Engineer: The target is a DUF4375 domain-containing protein from Paenibacillus, with this sequence: MIIKMQTDVYRSIAQDSLGWKMIEPIIERIKGKDPIEKSQVYAKLTEGQKALFMFFVFHKHTESIDEFYWFSSYFVGDLQAWQALKKGMRQFEDEGMLRLYDQVEALVESYNRKPDRSWREAIVADLEQNEELYGKVSHLYEAYKKQAPATLEHIHYYIQHNVEEFVELVT

The starting minibinder is: MLTRRERRFERFKRNFRRLLELLAEAEASDDPADPELLAALRKVAKSRRNGSDESAALLVAKIFDDEEE

Computed backbone of the complex, before any changes:
Amino acid sequence: MIIKMQTDVYRSIAQDSLGWKMIEPIIERIKGKDPIEKSQVYAKLTEGQKALFMFFVFHKHTESIDEFYWFSSYFVGDLQAWQALKKGMRQFEDEGMLRLYDQVEALVESYNRKPDRSWREAIVADLEQNEELYGKVSHLYEAYKKQAPATLEHIHYYIQHNVEEFVELVT
Amino acid sequence: MLTRRERRFERFKRNFRRLLELLAEAEASDDPADPELLAALRKVAKSRRNGSDESAALLVAKIFDDEEE
């Protein structure tokens, strides 16, 4: 699903904002839609748009250490979304974030994957109730916050070299 | 008692469980009352079993919907 944008507007977008500006209209299009309509929109996305969608949906839920833990556990677990997130990061060639994603995956699997391979539900108080878990999550969260600016740079580079995947520039 | 982000997470979990129930009901049902919806839900359920990105994207998009409420 390709949006139209004035060339001057596109060229004015800050480096750390380009990714968000390319996916925000799509997120607005699907907001409030029923599951069928969301599926239809998603099916029309380019691979670059899918990668942006997965990253920014996750990234917008990492504003605190608790949210980082809760949503990582769900993305890895019952949402089954972590591999799609990693696939996008391979496309953006952010090896640092990919290594971090592997560490996050291993951590949440160790704590929340039960022996019968089902998932333990992450609860609000998990980090408060488990000092060892808190310490490990805190380490990864600090690394995530440090890496995220580089991820935005990788996304910016990818979009600039694949503009047709994201936007039709008009005069 | 619960903070805003904690309430948002609890709301997400509640809505996610409801969506999974709808997928299970769609797989168990042969009710023709809404065959288009039934077929779409069965497609999502099949995609989820196969680990496809489509089901992941659908479930994840629910997070954004619930945050605005």

Where does it sit?

Analyst: Its first helix lies along target W70, F71 and Y74, with charged contacts to target E67 and E121. Its second touches target I36, and its third runs past target Y42, F53, V57 and H61. All structures and effects here are computed, with none measured by experiment.

Engineer: The first design is R8→Y/E68→R. R8, in the first helix, forms a salt bridge with target E67, and E68, in the tail, forms one with target K31. What happens?

Analyst: It scores far below the starting design, and no reliable placement on the target emerges. Removing one positive charge and reversing a negative one probably costs both bridges. The start remains the parent sequence, the best so far, on which the next mutations are made.

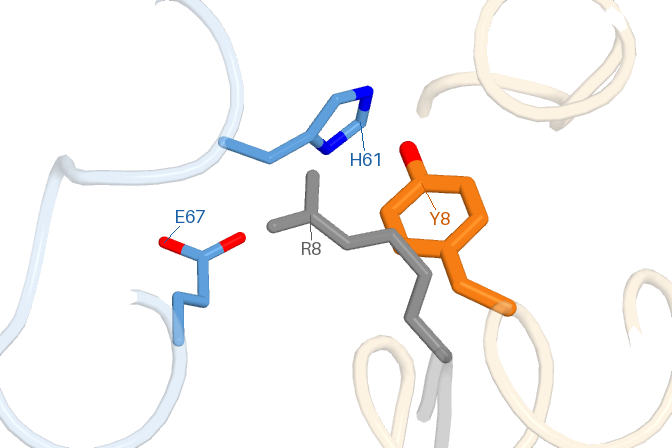
R8→Y near target H61 and E67, with the old side chain gray, the new one orange and target residues blue. Throughout, dashed lines are the polar contacts of just the one model drawn; a bond that most other predictions lack is treated as absent in the text.

Engineer: What about R48→Y/E54→L/F64→W? In the second helix, R48 hydrogen-bonds to the backbone of target D78. In the third, E54 hydrogen-bonds to target S39, and F64 rests against target I27, V57 and H61.

Analyst: The prediction is about level with the parent sequence, which stays. Y48 keeps the backbone bond, L54 lies against target S39 and Y42, and W64 additionally reaches target W20, F56 and K60. Binder F9 loses target A122, and binder E67 loses its hydrogen bond to target H61, so gains and losses may cancel.

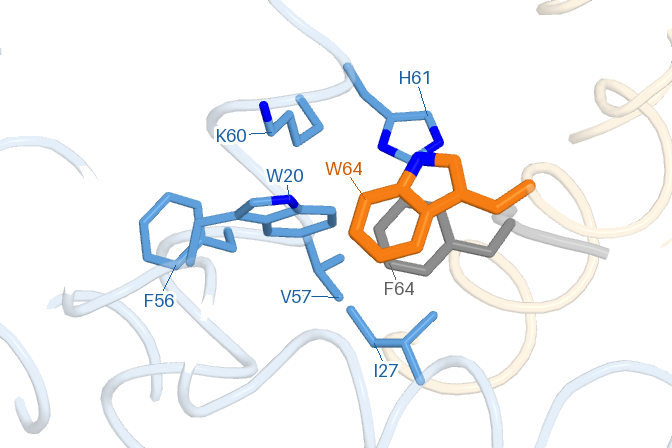
F64→W among target W20, I27, F56, V57, K60 and H61.

Engineer: And E6→D/R48→K? E6, in the first helix, lies against target W70 and V124, while R48 has that bond to target D78.

Analyst: This pair is predicted to impair binding severely, leaving the binder's position uncertain. Both charges are preserved, so side-chain reach or shape may matter: aspartate is a carbon shorter than glutamate, and lysine offers fewer hydrogen bonds than arginine.

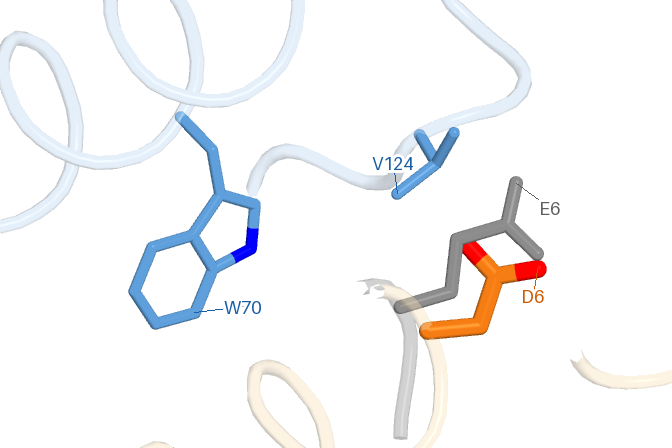
E6→D beside target W70 and V124.

Engineer: E6→K/F9→T changes E6 along with F9, a helical turn away, which touches target W70, F71, Y74 and A122. How does it fare?

Analyst: It comes out far behind in the prediction, with no dependable docking. Threonine is probably too small and polar to cover that aromatic patch, though the charge reversal at position 6 could also contribute.

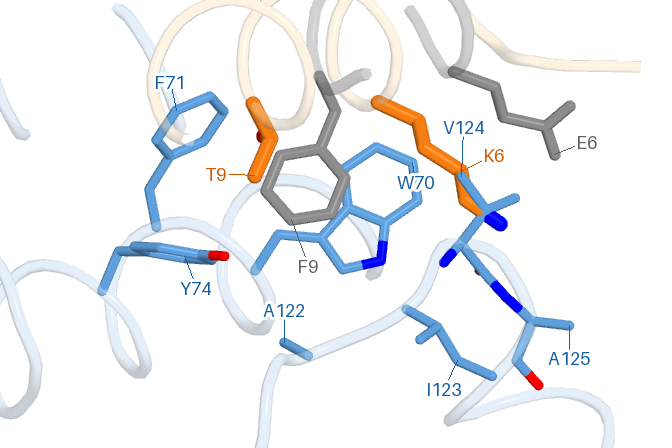
F9→T/E6→K overlaid on the parent sequence's pose, near target W70, F71, Y74 and V124.

Engineer: Take R5→S/F9→V/I63→M. R5 bridges to target E67 and touches target S64 and W70. F9 covers the aromatic patch, and I63, in the third helix, meets target H61 and F71.

Analyst: That scores well below the parent sequence, a large drop. S5 hydrogen-bonds to target S64 but cannot form the salt bridge, and V9 retains only target W70 and F71. M63 adds target V57 and F75, and binder R4 and R8 pair with target E63. Yet binder E6, E10 and K13 all lose contacts, suggesting that the first helix sits less snugly.

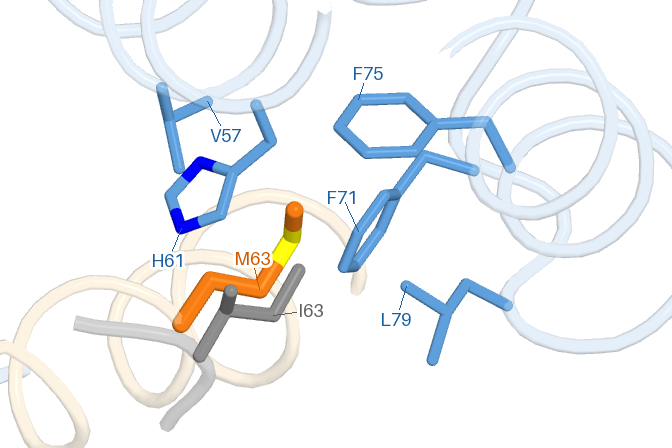
I63→M among target V57, H61, F71, F75 and L79.

Engineer: What does E6→R/E67→R do? E6 lies on target W70 and V124, and the binder's E67, late in the third helix, hydrogen-bonds to target H61.

Analyst: Predicted binding is greatly impaired, and the model settles on no clear arrangement. Two acids become bulky bases, which may disturb both the fit and the charge balance of an already arginine-rich binder.

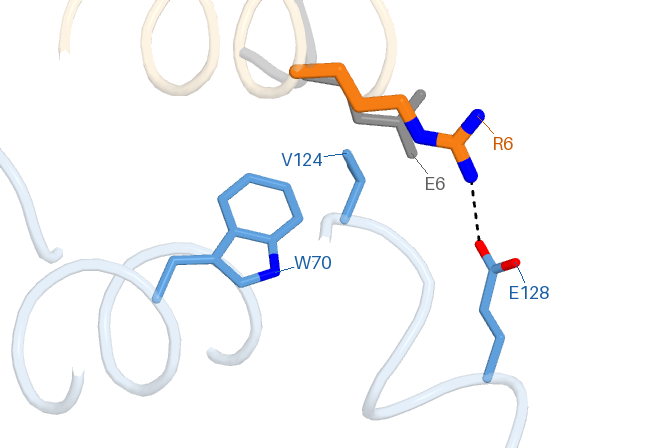
E6→R near target W70, V124 and E128.

Engineer: Then E6→M/E68→V, with nonpolar residues replacing the glutamate on target W70 and V124 and the one paired with target K31?

Analyst: The design falls far behind in the prediction, again without a trustworthy pose. Valine cannot form the salt bridge, and methionine offers glutamate's approximate length without its charge. Either loss could be responsible.

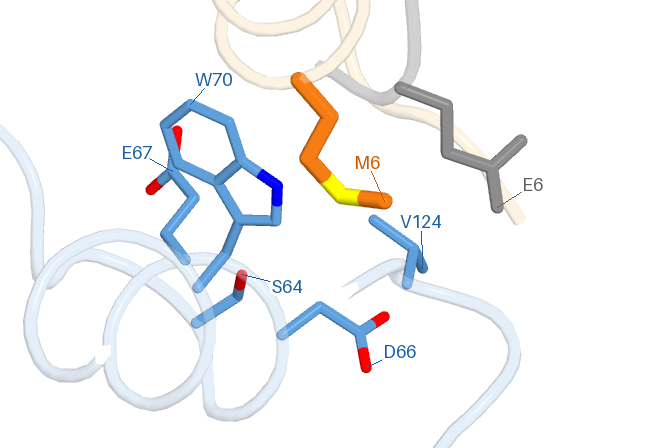
E6→M near target E67, W70 and V124.

Engineer: How about F9→V/K13→L? Beside F9 and its aromatic partners, K13 touches target Y74, bridges to target E121 and hydrogen-bonds to the backbone of target A122.

Analyst: It scores far below the parent sequence and has no convincing placement. Leucine's side chain can make neither of lysine's polar contacts, and valine covers less than phenylalanine, so neighboring anchors are probably weakened together.

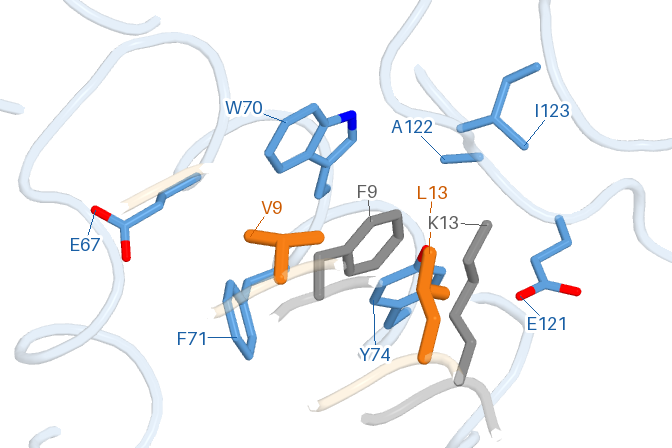
F9→V/K13→L near target W70, F71, Y74, E121 and A122.

Engineer: L58→F/L59→F/F64→W is all in the third helix. L58 touches target K38, L59 touches target L79, and F64 sits on target I27, V57 and H61. What is the result?

Analyst: It is predicted to improve binding and becomes the parent sequence. F58 turns to target P35 and I36, F59 keeps target L79, and W64 adds target W20, K31, F56 and K60. Binder L19 and L41 also pick up target P35 and I36, respectively. Larger rings plausibly fill this mostly nonpolar surface better, but W64 also appeared in the level design, so it cannot take sole credit.

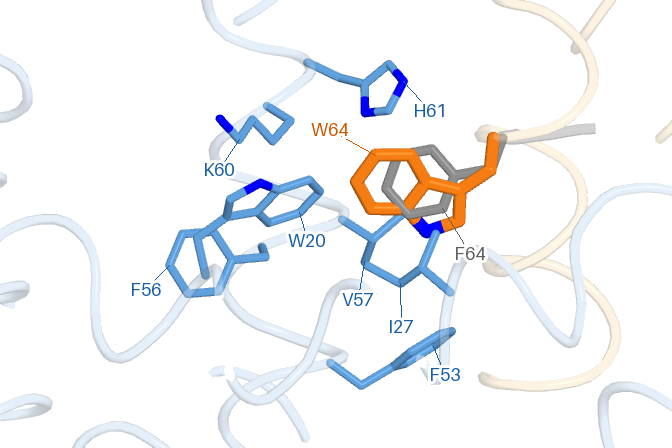
F64→W surrounded by target W20, I27, F53, F56, V57, K60 and H61.

Engineer: On that background, what of R5→F/R8→Q/F9→H? Both arginines bridge to target E67, and F9 still lies on target W70, F71, Y74 and A122.

Analyst: A large impairment of binding is predicted, with no well-defined complex. Target E67 is deprived of both partners, and histidine is smaller and more polar than phenylalanine. The remodeled third helix apparently cannot compensate.

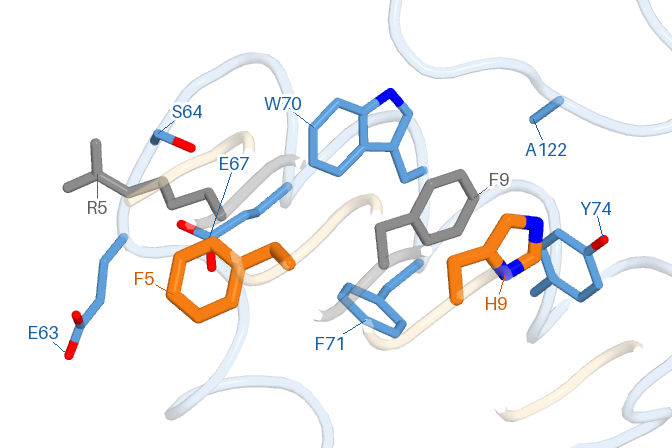
F9→H/R5→F overlaid on the parent sequence's pose, near target E67, W70, F71 and Y74.

Engineer: And E6→W/F16→Q? E6 contacts target W70 and V124, while F16, farther along the helix, contacts target Y74, D78 and L79.

Analyst: This comes out behind in the prediction. W6 keeps both neighbors and adds target I123, and binder L2 joins the interface. However, Q16 loses target D78, binder E10 loses target V124, and binder K13 no longer lies against target E121. The extra bulk may shift the helix, or glutamine may be a poor substitute for the ring.

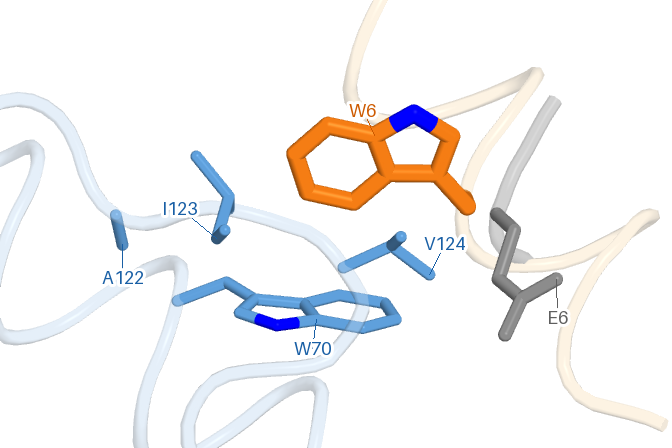
E6→W beside target W70, A122, I123 and V124.

Engineer: E36→K/A40→V is in the second helix. E36 has no lasting contact, and A40 touches target I36. Where does it land?

Analyst: It scores above the parent sequence and replaces it. K36 only grazes target I36, while V40 rests against it. Binder L37 gains target P35, and binder F12 gains target H61 and a backbone hydrogen bond with target Y74, though some other contacts disappear. Valine's added nonpolar bulk may seat the binder better, but the two mutations are not tested separately.

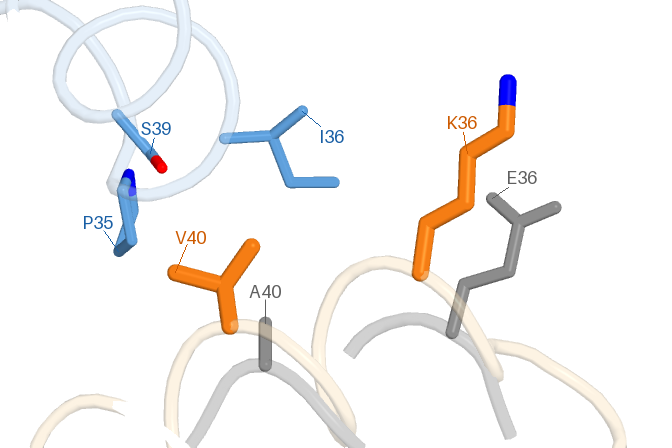
A40→V/E36→K near target P35, I36 and S39.

Engineer: What follows from K36→Y/E68→T, given K36's light touch on target I36 and E68's salt bridge with target K31?

Analyst: Binding is predicted to be impaired. Neither new residue keeps a steady contact. The lost bridge is a plausible cause, consistent with the other replacements of E68, although each came with a second mutation.

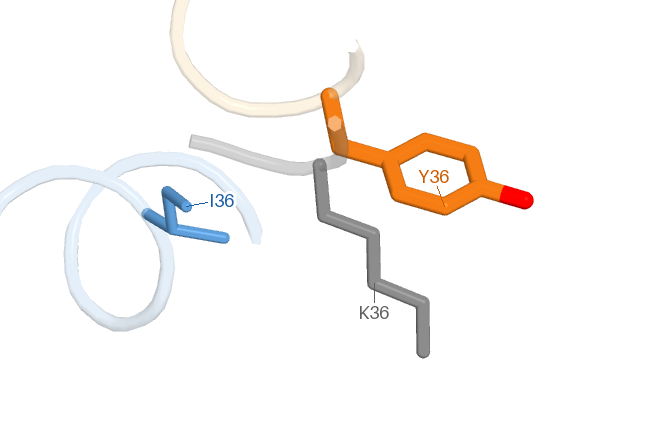
K36→Y near target I36.

Engineer: Consider V40→Y/D53→N. V40 rests on target I36, and D53, early in the third helix, bridges to target K87.

Analyst: That scores below the parent sequence. Y40 spreads across target P35, I36 and S39, while neutral N53 touches target A84 and loses the bridge. The recent gains at binder F12 and L37 also vanish. Tyrosine may be too bulky here, or the missing charge may outweigh its broader contact.

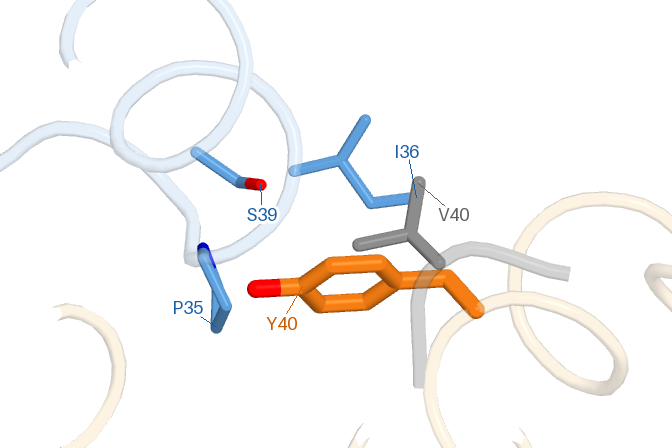
V40→Y beside target P35, I36 and S39.

Engineer: And E6→Q/K13→W/D34→Q? E6 lies on target W70 and V124, K13 touches target E121 and bonds to the backbone of target A122, and D34, in a loop, brushes target I36.

Analyst: The prediction puts it far behind, with the binding position unresolved. Tryptophan is unlikely to reproduce the hydrogen bond of lysine's flexible, charged tip, and glutamine removes the charge at position 6. The shares cannot be separated.

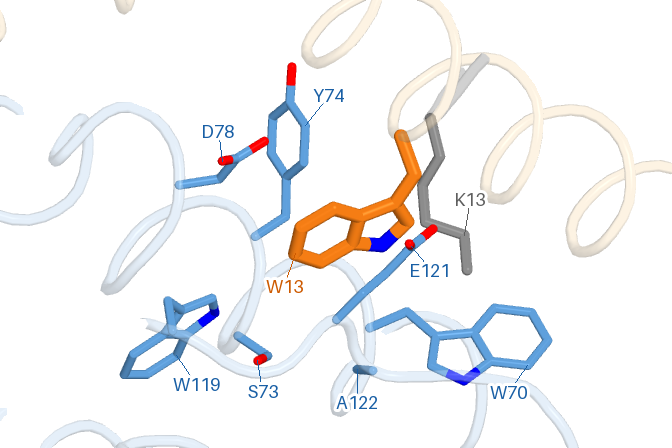
K13→W near target W70, Y74, E121 and A122.

Engineer: What about E54→L/A57→F in the third helix? E54 now only skims target Y42, and A57 sits against that same tyrosine.

Analyst: This design comes out ahead in the prediction and is the new parent sequence. L54 lies against target Y42, and F57 reaches target I30, Y42, L45 and F53, while binder L37 lets go of target I36. The ring probably fills a hydrophobic hollow that alanine leaves empty, though leucine may contribute too.

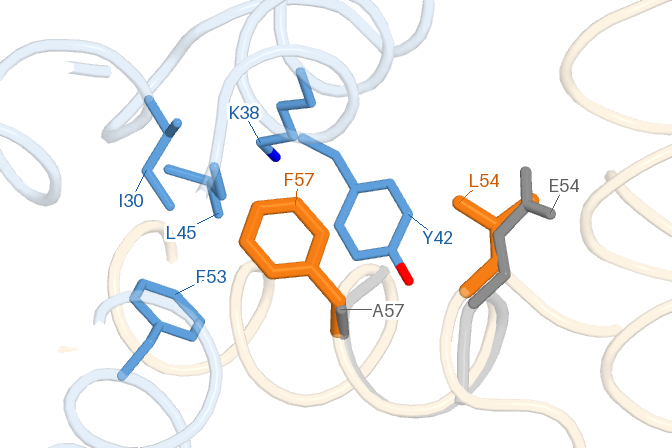
A57→F/E54→L among target I30, K38, Y42, L45 and F53.

Engineer: How does K36→E/D53→A/I63→V compare? K36 grazes target I36, D53 pairs with target K87, and I63 now touches target V57, H61, F71, Y74 and F75.

Analyst: It scores below the parent sequence. Binder E36 and L37 both meet target I36, but A53 forfeits the bridge and only brushes target Y42, and V63 loses target Y74 and F75. Those losses likely outweigh the gains.

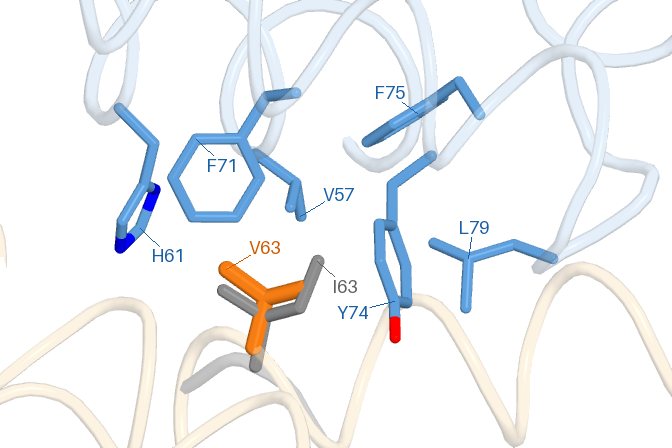
I63→V among target V57, H61, F71, Y74 and F75.

Engineer: Suppose it is A24→R/D53→A/I63→V, with the same starting contacts at 53 and 63, and A24 in the first helix making no regular contact?

Analyst: That is also predicted to impair binding. R24 finds no steady partner, the bridge to target K87 goes, and V63 again misses target Y74 and F75. The recurrence points toward the shared mutations, without distinguishing between them.

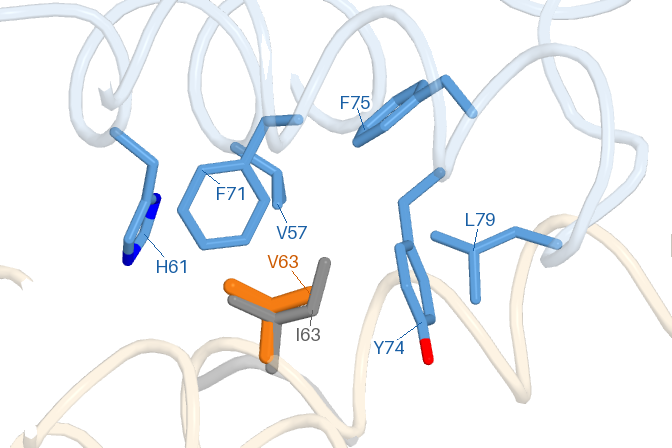
I63→V near target V57, F71, Y74, F75 and L79.

Engineer: And K43→R/I63→V? K43, in the second helix, has no stable partner, while I63 sits between target V57, H61 and the aromatic rings.

Analyst: It comes out behind in the prediction. R43 gains a hydrogen bond to target S39 and binder L37 regains target I36, but V63 retains only target V57 and H61. With D53 intact this time, the likeliest explanation is that valine, a carbon short of isoleucine, underfills the site.

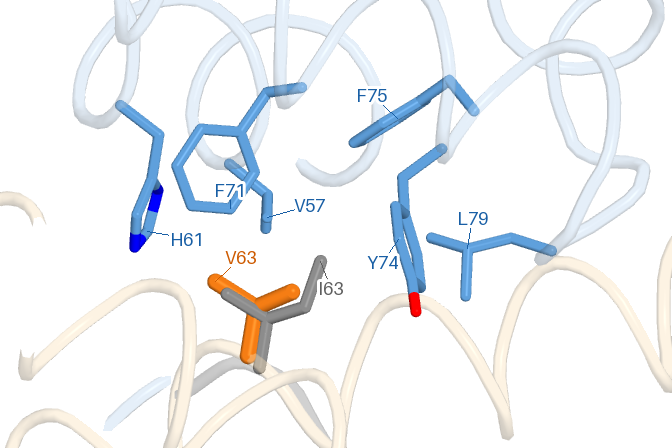
I63→V beside target V57, H61, F71, Y74 and F75.

Engineer: Which design is best overall?

Analyst: The one carrying E36→K/A40→V/E54→L/A57→F/L58→F/L59→F/F64→W. It scores far above the start, with a confidently predicted interface, and its sequence is: MLTRRERRFERFKRNFRRLLELLAEAEASDDPADPKLLAVLRKVAKSRRNGSDLSAFFFVAKIWDDEEE

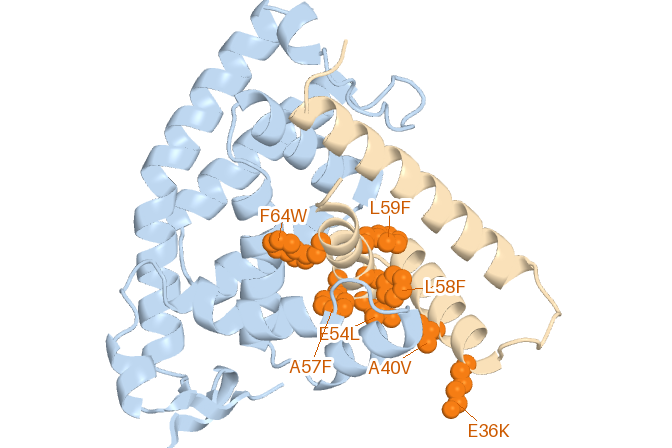
The final complex, with the target pale blue, the binder pale orange and side chains that differ from the start as orange spheres.

Engineer: So what does this target want from a binder?

Analyst: The predictions favor keeping the first helix as it is: arginines at 5 and 8 for target E67, glutamate at 6 against target W70 and V124, phenylalanines at 9, 12 and 16 around target Y74, and lysine at 13 by target E121 and A122. Every design altering position 6 or 9 falls behind, though always with other mutations present.

In the third helix they favor broad hydrophobic coverage: leucine at 54 and phenylalanine at 57 by target Y42, phenylalanines at 58 and 59 against target P35 and L79, isoleucine at 63 reaching target F71 and F75, and tryptophan at 64 extending to target W20. Valine at 40, accompanied by lysine at 36, suits the surface around target I36. Acids at 53 and 65 pair with target K87 and K38, and glutamate at 68 seems worth retaining, although its bridge is not evident in the final model.

The predictions argue against smaller or more polar residues at 9, valine at 63, and giving up salt bridges in exchange for bulk or extra contacts at the rim.